Nanobody design against a Mammaliicoccus phosphatase

Target, a phosphatase from Mammaliicoccus (possibly a single domain of it): MDKVERIIKTIKAEKNRTDKHFKGIEFNIRQNEVVMIFDYDETVNNVKQDPHYIKHNKDPEWLTLEELEKIQQALHEQNIHFIERRDEFM

Starting nanobody, numbered sequentially along the chain: QVQLQESGGGLVQPGGSLRLSCAASGSTFSIYFDGWYRQVPGKERELVATIFSSGNILFADSARGRFTISRGNAKNTVYLQMNNLKPEDTAVYYCWSFVNEGRYSRTWGQGTQVTVSS

Computed backbone of the complex, before any changes:
């Protein structure tokens, strides 16, 4: 299965999940490197939580810019919420 | 805020092994997941390995089969065990954490030199 196809399939599955409240996707961008993060209610305010508490969330994905474009097009077509944030580089 | 300090780098012969350590301090409860990048002079930093909060591990192709990544008992330390080292593994290795303090961001250590030379 193509990486982009697998990711889109995973996002659709998370949207339909009943045991967690999937909110959408955050793309964290540094120059040409993109980390795609599955965002859930429980992960939004996890400053006081043990990082390992959220281990049942879907793992982030590393994307190329081409993969980012393809995934975002699919999310738009599916009306799935996403945001972009630019991370500062040292 | 989170601060990271690497250790364990050095000079090693091809085929040798090194164990890198990364100690995290500060607001370590904010760490979402951790990993290692490396940088050859004149090139961009590249992913080596990541250990997720799930316990799943992602390796770059160049590291797969030769490197392992793990967390210490206290969860404030991440280790990179590098075996069967090759000259092309020569780089500065950076410990790295993905941190969530209201928004996701990346935090880097200062780096530790690994040199693989015959």
């Amino acid at each position: 299965m193509d990486k982009v196809e697998r990711i889109i399939k995973t996002i659709k599955a998370e949207k339909n999940r009943t045991d967690k409240h999937f909110k959408g996707i955050e793309f964290n961008i540094r120059q040409n490197e993109v980390v795609m993060i599955f965002d859930y209610d429980e992960t939004v305010n996890n400053v006081k939580q043990d990082p390992h508490y959220i281990k049942h969330n879907k793992d982030p994905e590393w994307l190329t810019l081409e993969e980012l474009e393809k995934i975002q097009q699919a999310l738009h077509e599916q009306n799935i919420h996403f945001i972009e944030r630019r991370d500062e580089f040292m | 805020q989170v601060q990271l300090q690497e250790s364990g780098g050095g000079l090693v012969q091809p085929g040798g092994s090194l164990r890198l350590s990364c100690a995290a301090s500060g607001s370590t409860f904010s760490i979402y997941f951790d990993g290692w990048y490396r940088q050859v002079p004149g090139k961009e930093r590249e992913l080596v390995a990541t250990i997720f909060s799930s316990g799943n591990i992602l390796f770059a192709d160049s590291a797969r089969g030769r490197f392992t990544i793990s967390r210490g008992n206290a969860k404030n330390t991440v280790y990179l065990q590098m075996n069967n080292l090759k000259p092309e593994d020569t780089a500065v290795y950076y410990c790295w954490s993905f941190v969530n303090e209201g928004r996701y961001s990346r935090t880097w250590g200062q780096g530790t030199q690994v040199t693989v030379s015959s």

All structures and binding outcomes here are computational predictions, and none has been measured.

1. For F98H, predicted binding to the target is much lower. In the starting design, F98 in CDR3 rests against the target's N28 and I37, both on strands. With histidine, the model finds no reliable placement for the nanobody. Histidine is smaller and more polar, so this patch probably needs the hydrophobic ring. The starting sequence remains the working design.

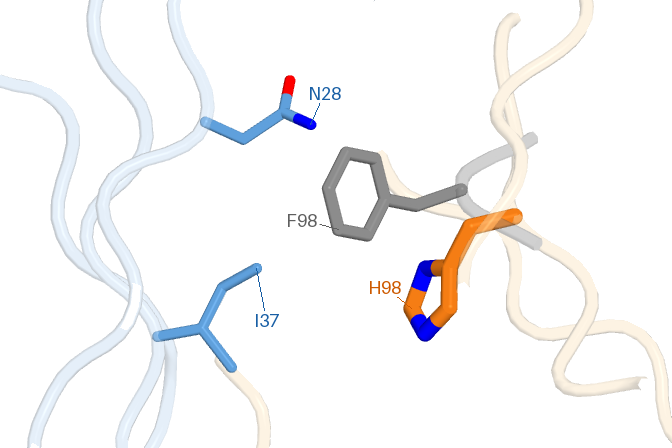
F98H laid onto the earlier design's pose near target N28 and I37, with the old side chain gray, the new one orange and target residues blue. Throughout, dashed lines are the polar contacts of just the one model drawn; the text counts only contacts that most of the models share.

2. As far as modelled binding goes, I57T with N100R is neutral. Position 57 in CDR2 has no lasting contact with either side chain. In CDR3, N100 only grazes target N46, whereas R100 forms a salt bridge with target D39 and leans on target I54. The pose shifts, bringing binder F29 and I31 against the target's P51–I54 stretch. The arginine also lies near the positive target K23, which may offset these gains. Neither mutation is kept.

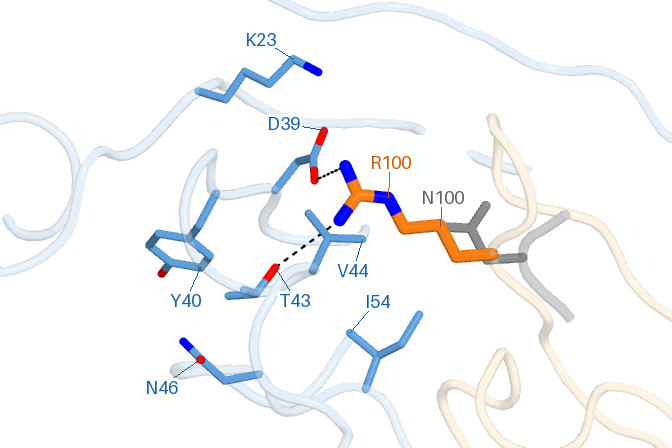
N100R with nearby target residues, including K23, D39, N46 and I54.

3. Under S54Y, the predicted affinity moves downward. S54 in CDR2 hydrogen-bonds to D59 in a target loop, and the tyrosine variant has no dependable pose. Tyrosine also has a hydroxyl, but carries it at the end of a large ring, so the likely requirement is a donor close to the backbone. S54 stays.

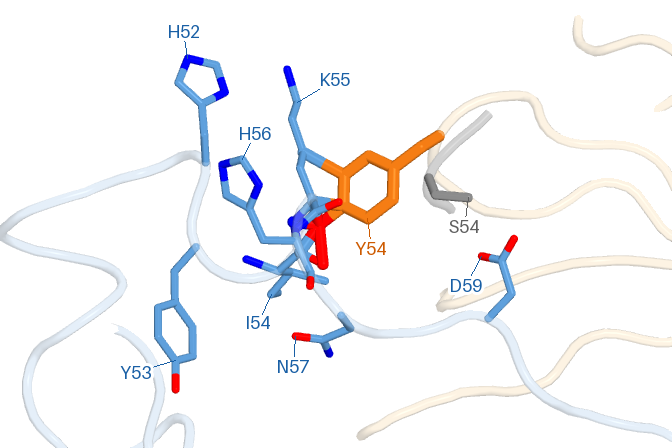
S54Y beside the target stretch from H52 to D59.

4. For S53L, Y104F and R106W together, predicted binding is higher. In CDR2, S53 touches target I54 and K55, and L53 concentrates on the hydrophobic I54. In CDR3, F104 keeps the tyrosine's contacts with target E26 and I37 and adds D39. R106 has salt bridges with target E33 and D87 but sits near the like-charged target R30. W106 gives up those bridges, still hydrogen-bonds to target N28, and lies against N28, R30 and V35. The pose shifts, and binder Y37 gains a hydrogen bond to target R30. Better nonpolar coverage and less repulsion are plausible reasons, though no mutation can be credited alone. All three enter the working design.

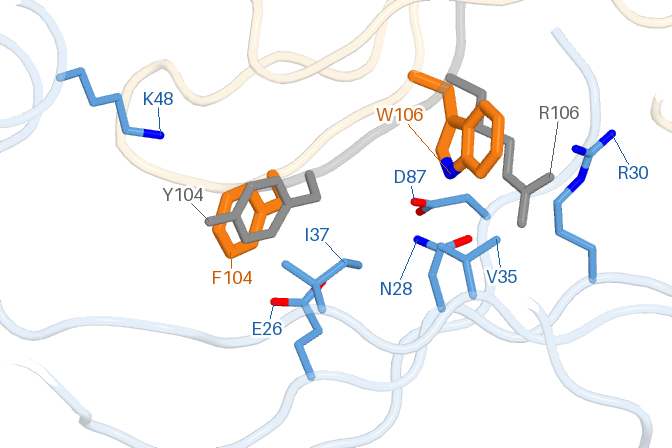
R106W and Y104F with target residues including E26, N28, R30, V35, I37 and D87.

5. As far as predicted binding goes, combining F33V, G102D and R103Y is strongly detrimental. In the working design, F33 in CDR1 covers target P60 and W62. In CDR3, G102 has no regular contact and R103 lies against target R85 despite their shared charge. The variant yields no credible complex. Valine may be too short to cover P60 and W62, or losing glycine may strain CDR3, but the effects cannot be separated. The variant is dropped.

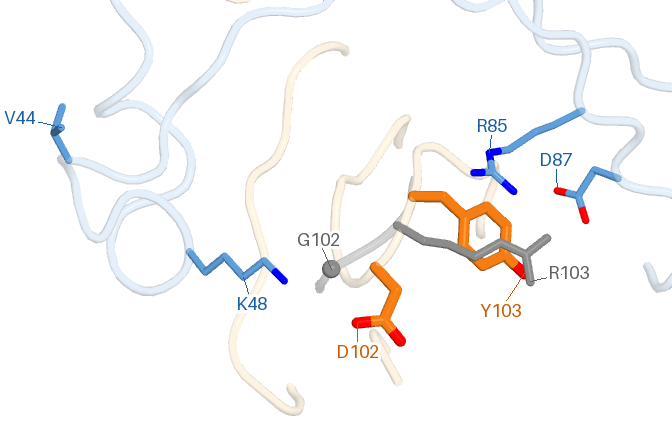
R103Y and G102D with target V44, K48, R85 and D87.

6. Under F52I, N100S and R103Y, the modelled affinity falls sharply. F52 in CDR2 lies across target D59, P60 and W62, while N100 has no persistent partner and R103 adjoins target R85. Again the model cannot settle on a pose. A branched isoleucine may fit proline and tryptophan less well than a flat ring does. However, R103Y is shared with the previous variant and could contribute to both results. None is carried forward.

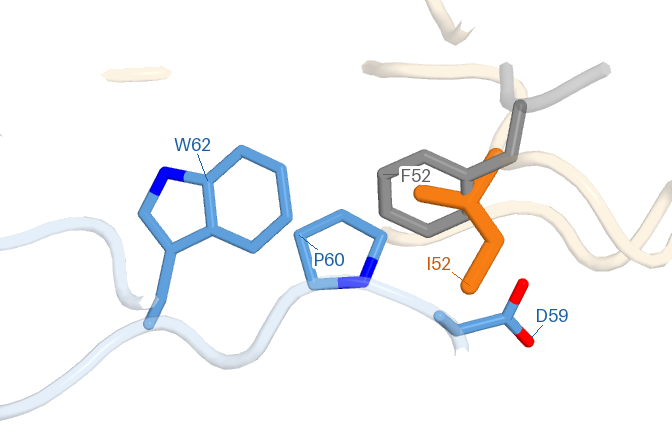
F52I with target D59, P60 and W62.

7. For F29L, S54E and L58R, computed binding is lower. Position 29 in CDR1 exchanges faint contacts with target N45 and Q49 for equally faint ones with P51 and H52. R58 in CDR2 touches target W62, as the leucine does. E54 loses the serine's hydrogen bond to target D59 and only brushes target H56. Binder Y32 reaches target N57, but binder Y37 loses its contacts with target E33 and W62, and W106 no longer packs against target N28. Replacing a short donor with an acid near D59 is a likely cost, in keeping with variant 3. The working design is unchanged.

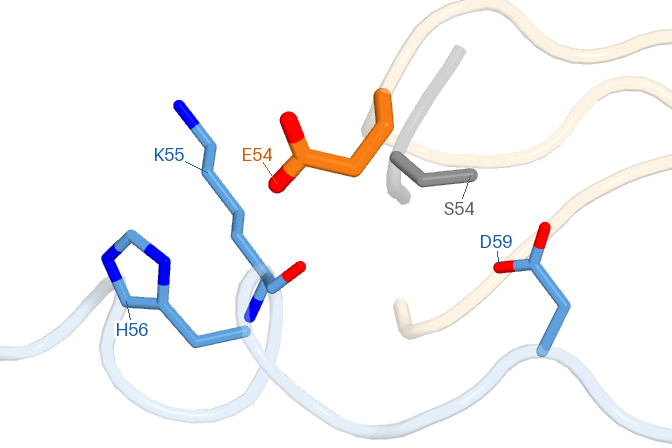
S54E with target K55, H56 and D59.

8. As far as expected binding goes, S54Y with N100D is highly detrimental. The serine that bonds to target D59 is again replaced, and no trustworthy pose emerges. S54Y is already unfavorable alone in the starting design. N100 has no steady contact to lose, but an aspartate could be repelled by target D39, which the arginine reaches in variant 2. Both mutations are discarded.

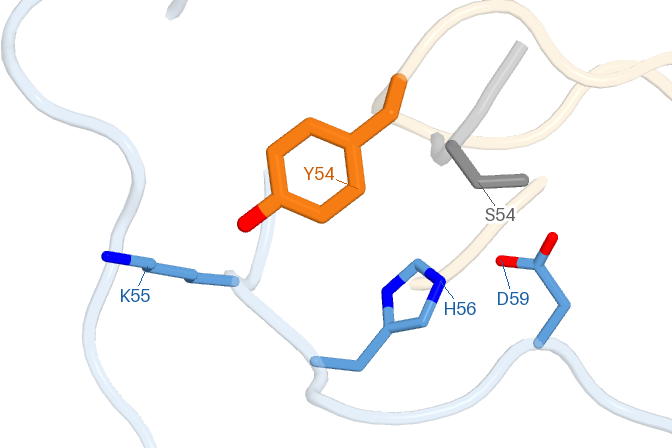
S54Y with target K55, H56 and D59.

9. Under R103P, the predicted affinity barely moves. Proline removes the like-charge pairing with target R85 along with most of the contact, and binder Y32 picks up packing and a hydrogen bond with target E42. The arginine therefore seems dispensable, so its loss alone is unlikely to explain variants 5 and 6, although tyrosine could bring problems of its own. R103 is retained.

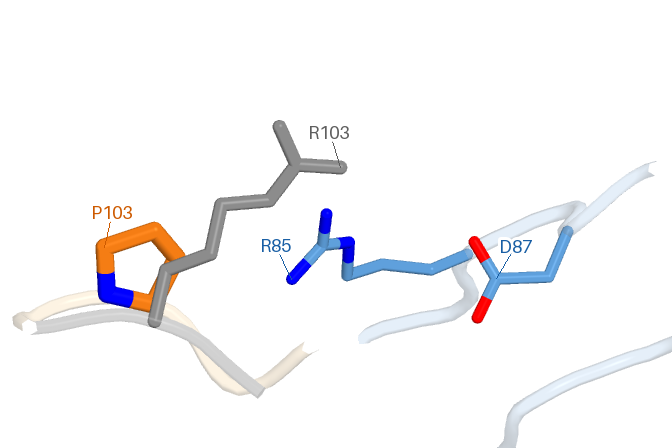
R103P with target R85 and D87.

10. For F33M with F52Y, predicted binding is higher. M33 keeps the phenylalanine's contacts with target P60 and W62 and extends to V35. Y52 still lies on target D59 and P60 and now hydrogen-bonds to W62. Binder W106 gains contact with W62 and F98 with target N28, while binder Y37 and T50 lose interactions with W62. Unlike the earlier valine and isoleucine, these replacements preserve reach at 33 and a ring at 52, which may explain the difference. Both join the working design, with their separate shares unknown.

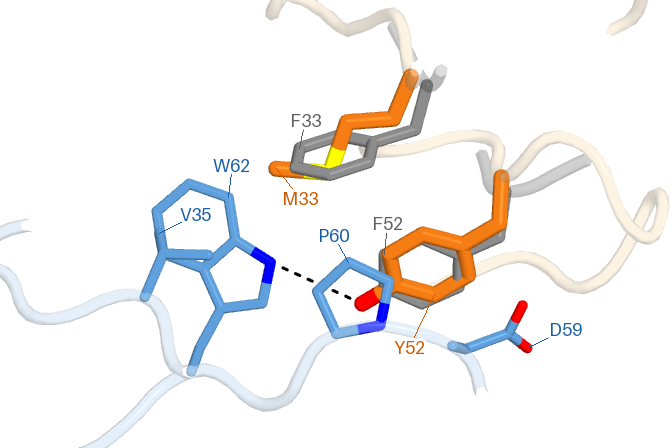
F52Y and F33M with target V35, D59, P60 and W62.

11. As far as modelled binding goes, S30G is neutral. Neither serine nor glycine at this CDR1 position holds a contact with the target. Binder L53 slips off target K48 and W108 off target R30, at no evident cost. The working design keeps its serine at this step.

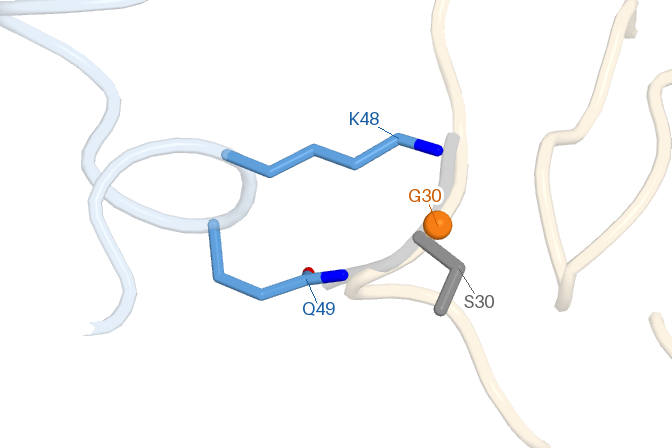
S30G with target K48 and Q49.

12. Under S30G, Y32I and N100K, the predicted affinity moves upward. G30 still makes no steady contact. In CDR1, Y32 packs against target I37 and P60, which I32 only skims. K100 turns an idle position into salt bridges with target D39 and E42 and a hydrogen bond to the backbone of target Y40. The pose shifts, and binder L53 settles on target I54, F104 on E26 and Y37 on F89. Since S30G is neutral alone, the gain probably involves the other mutations. Lysine's pairing with the acids is an attractive explanation, but arginine reaches D39 without net benefit in variant 2, so positive charge alone may not suffice. All three mutations are carried forward.

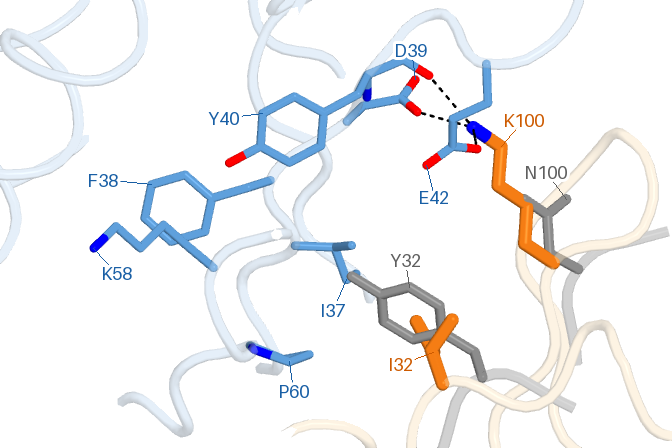
Y32I and N100K with target residues including I37, D39, Y40, E42 and P60.

13. For I32L, Y52N and F104I, computed binding is far lower. I32 has only light contacts to lose, but Y52 engages target D59, P60 and W62, and F104 spans target E26, I37 and D39. With both rings removed, the model gives no convincing pose. Lost aromatic coverage is the likeliest cause, though it cannot be assigned to either position. The variant is set aside.

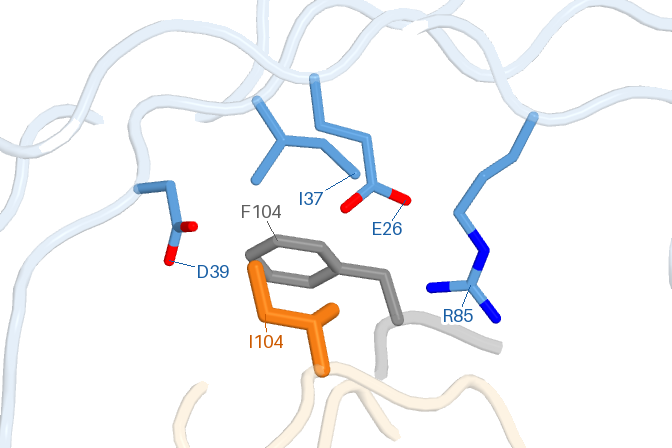
F104I with target E26, I37, D39 and R85.

14. As far as predicted binding goes, E101R makes little difference. This CDR3 position has no sustained target contact with either charge, which probably explains why the reversal is tolerated. Elsewhere, binder I32 closes on target P60, while binder R45 and K100 approach the like-charged target R30 and K23, respectively. E101 stays.

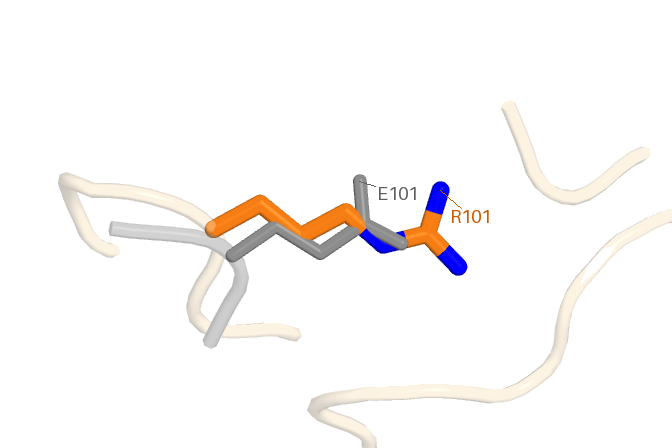
E101R, with no target residue close enough to be drawn.

15. Under Y52W and N56Y, the modelled affinity drops steeply. W52 still covers target D59, P60 and W62 but lacks the tyrosine's hydrogen bond to W62. N56 in CDR2 hydrogen-bonds to target D59, whereas Y56 scarcely reaches it. A pose survives, so the loss plausibly reflects the missing polar bonds and added bulk. As at position 54, the surroundings of D59 appear to suit a small donor, although N56Y is not tested alone. Neither mutation is adopted.

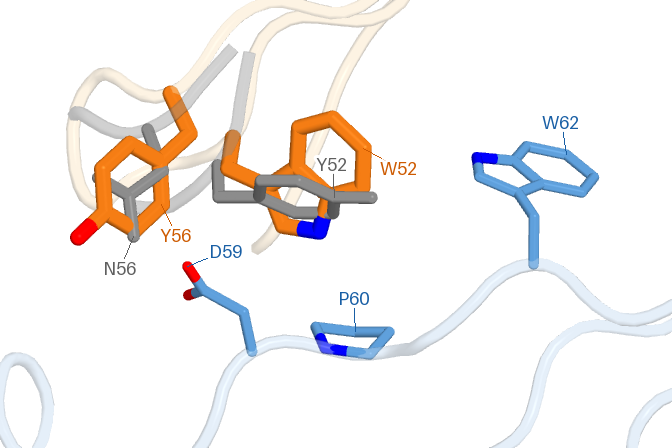
Y52W and N56Y with target D59, P60 and W62.

16. For F104W, predicted binding is higher. Tryptophan keeps the phenylalanine's packing on target E26 and I37 and turns the D39 contact into a hydrogen bond. Binder I32 now sits against target I54 and P60. Binder Y37 and R45 leave target F89, and K100 loses its bond to the target Y40 backbone. This single mutation accounts for the gain, probably because the indole offers both a broad face for I37 and an NH for the aspartate. It enters the working design.

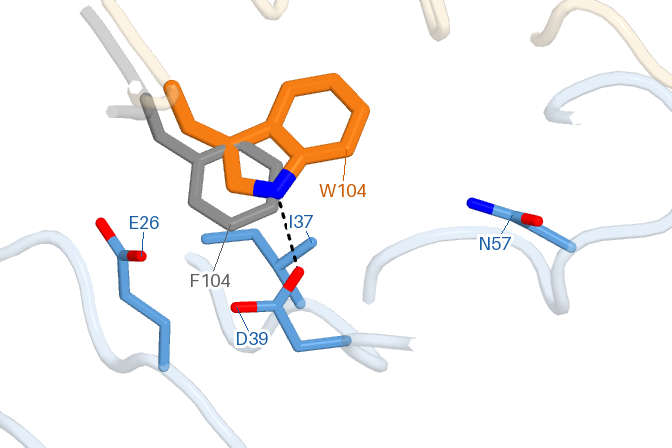
F104W with target E26, I37, D39 and N57.

Variant 16 is the best design overall, with a confidently modelled interface and predicted binding far above that of the start. It carries S30G, Y32I, F33M, F52Y, S53L, N100K, Y104W and R106W.

Final sequence: QVQLQESGGGLVQPGGSLRLSCAASGSTFGIIMDGWYRQVPGKERELVATIYLSGNILFADSARGRFTISRGNAKNTVYLQMNNLKPEDTAVYYCWSFVKEGRWSWTWGQGTQVTVSS

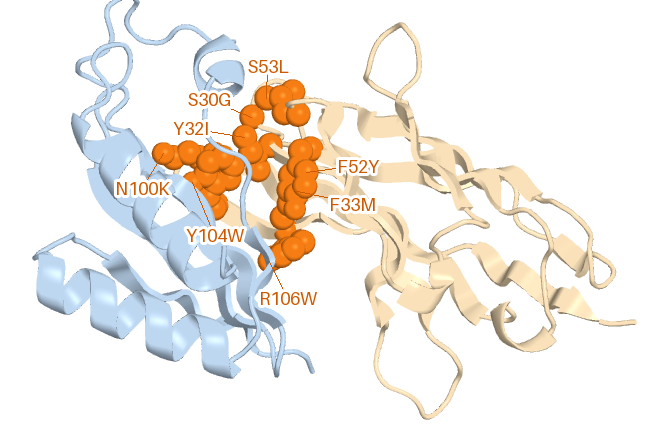
The whole final complex, with the target pale blue, the binder pale orange and side chains that differ from the start as orange spheres.

The predictions favor a binder that covers the target's strand surface at E26, N28, R30, V35 and I37 with aromatic CDR3 side chains: F98, W104 and W106. The tryptophans also supply hydrogen bonds, to target D39 and N28 respectively. The evidence is most direct at 98 and 104, where single mutations change the outcome. Binder K100 complements target D39 and E42, though its contribution is not isolated.

Around target P60 and W62, the models favor a long hydrophobic side chain at binder 33 and a phenylalanine-sized ring at 52, with M33 and Y52 the best pair tried. In the final model, Y52 bonds to the P60 backbone, and binder L47, L58 and W96 also contact W62. Target D59 is best served by the small donors S54 and N56, while binder I32 and L53 provide aliphatic cover for target I54.

The predictions argue against histidine at binder 98 and tyrosine at 54. On the weaker evidence of combined mutations, they also disfavor acids at 54 or 100, bulk at 56, valine at 33, tyrosine at 103, and removing the rings at 52 and 104. Binder positions 30 and 101 have no steady target contact and look the most free to vary.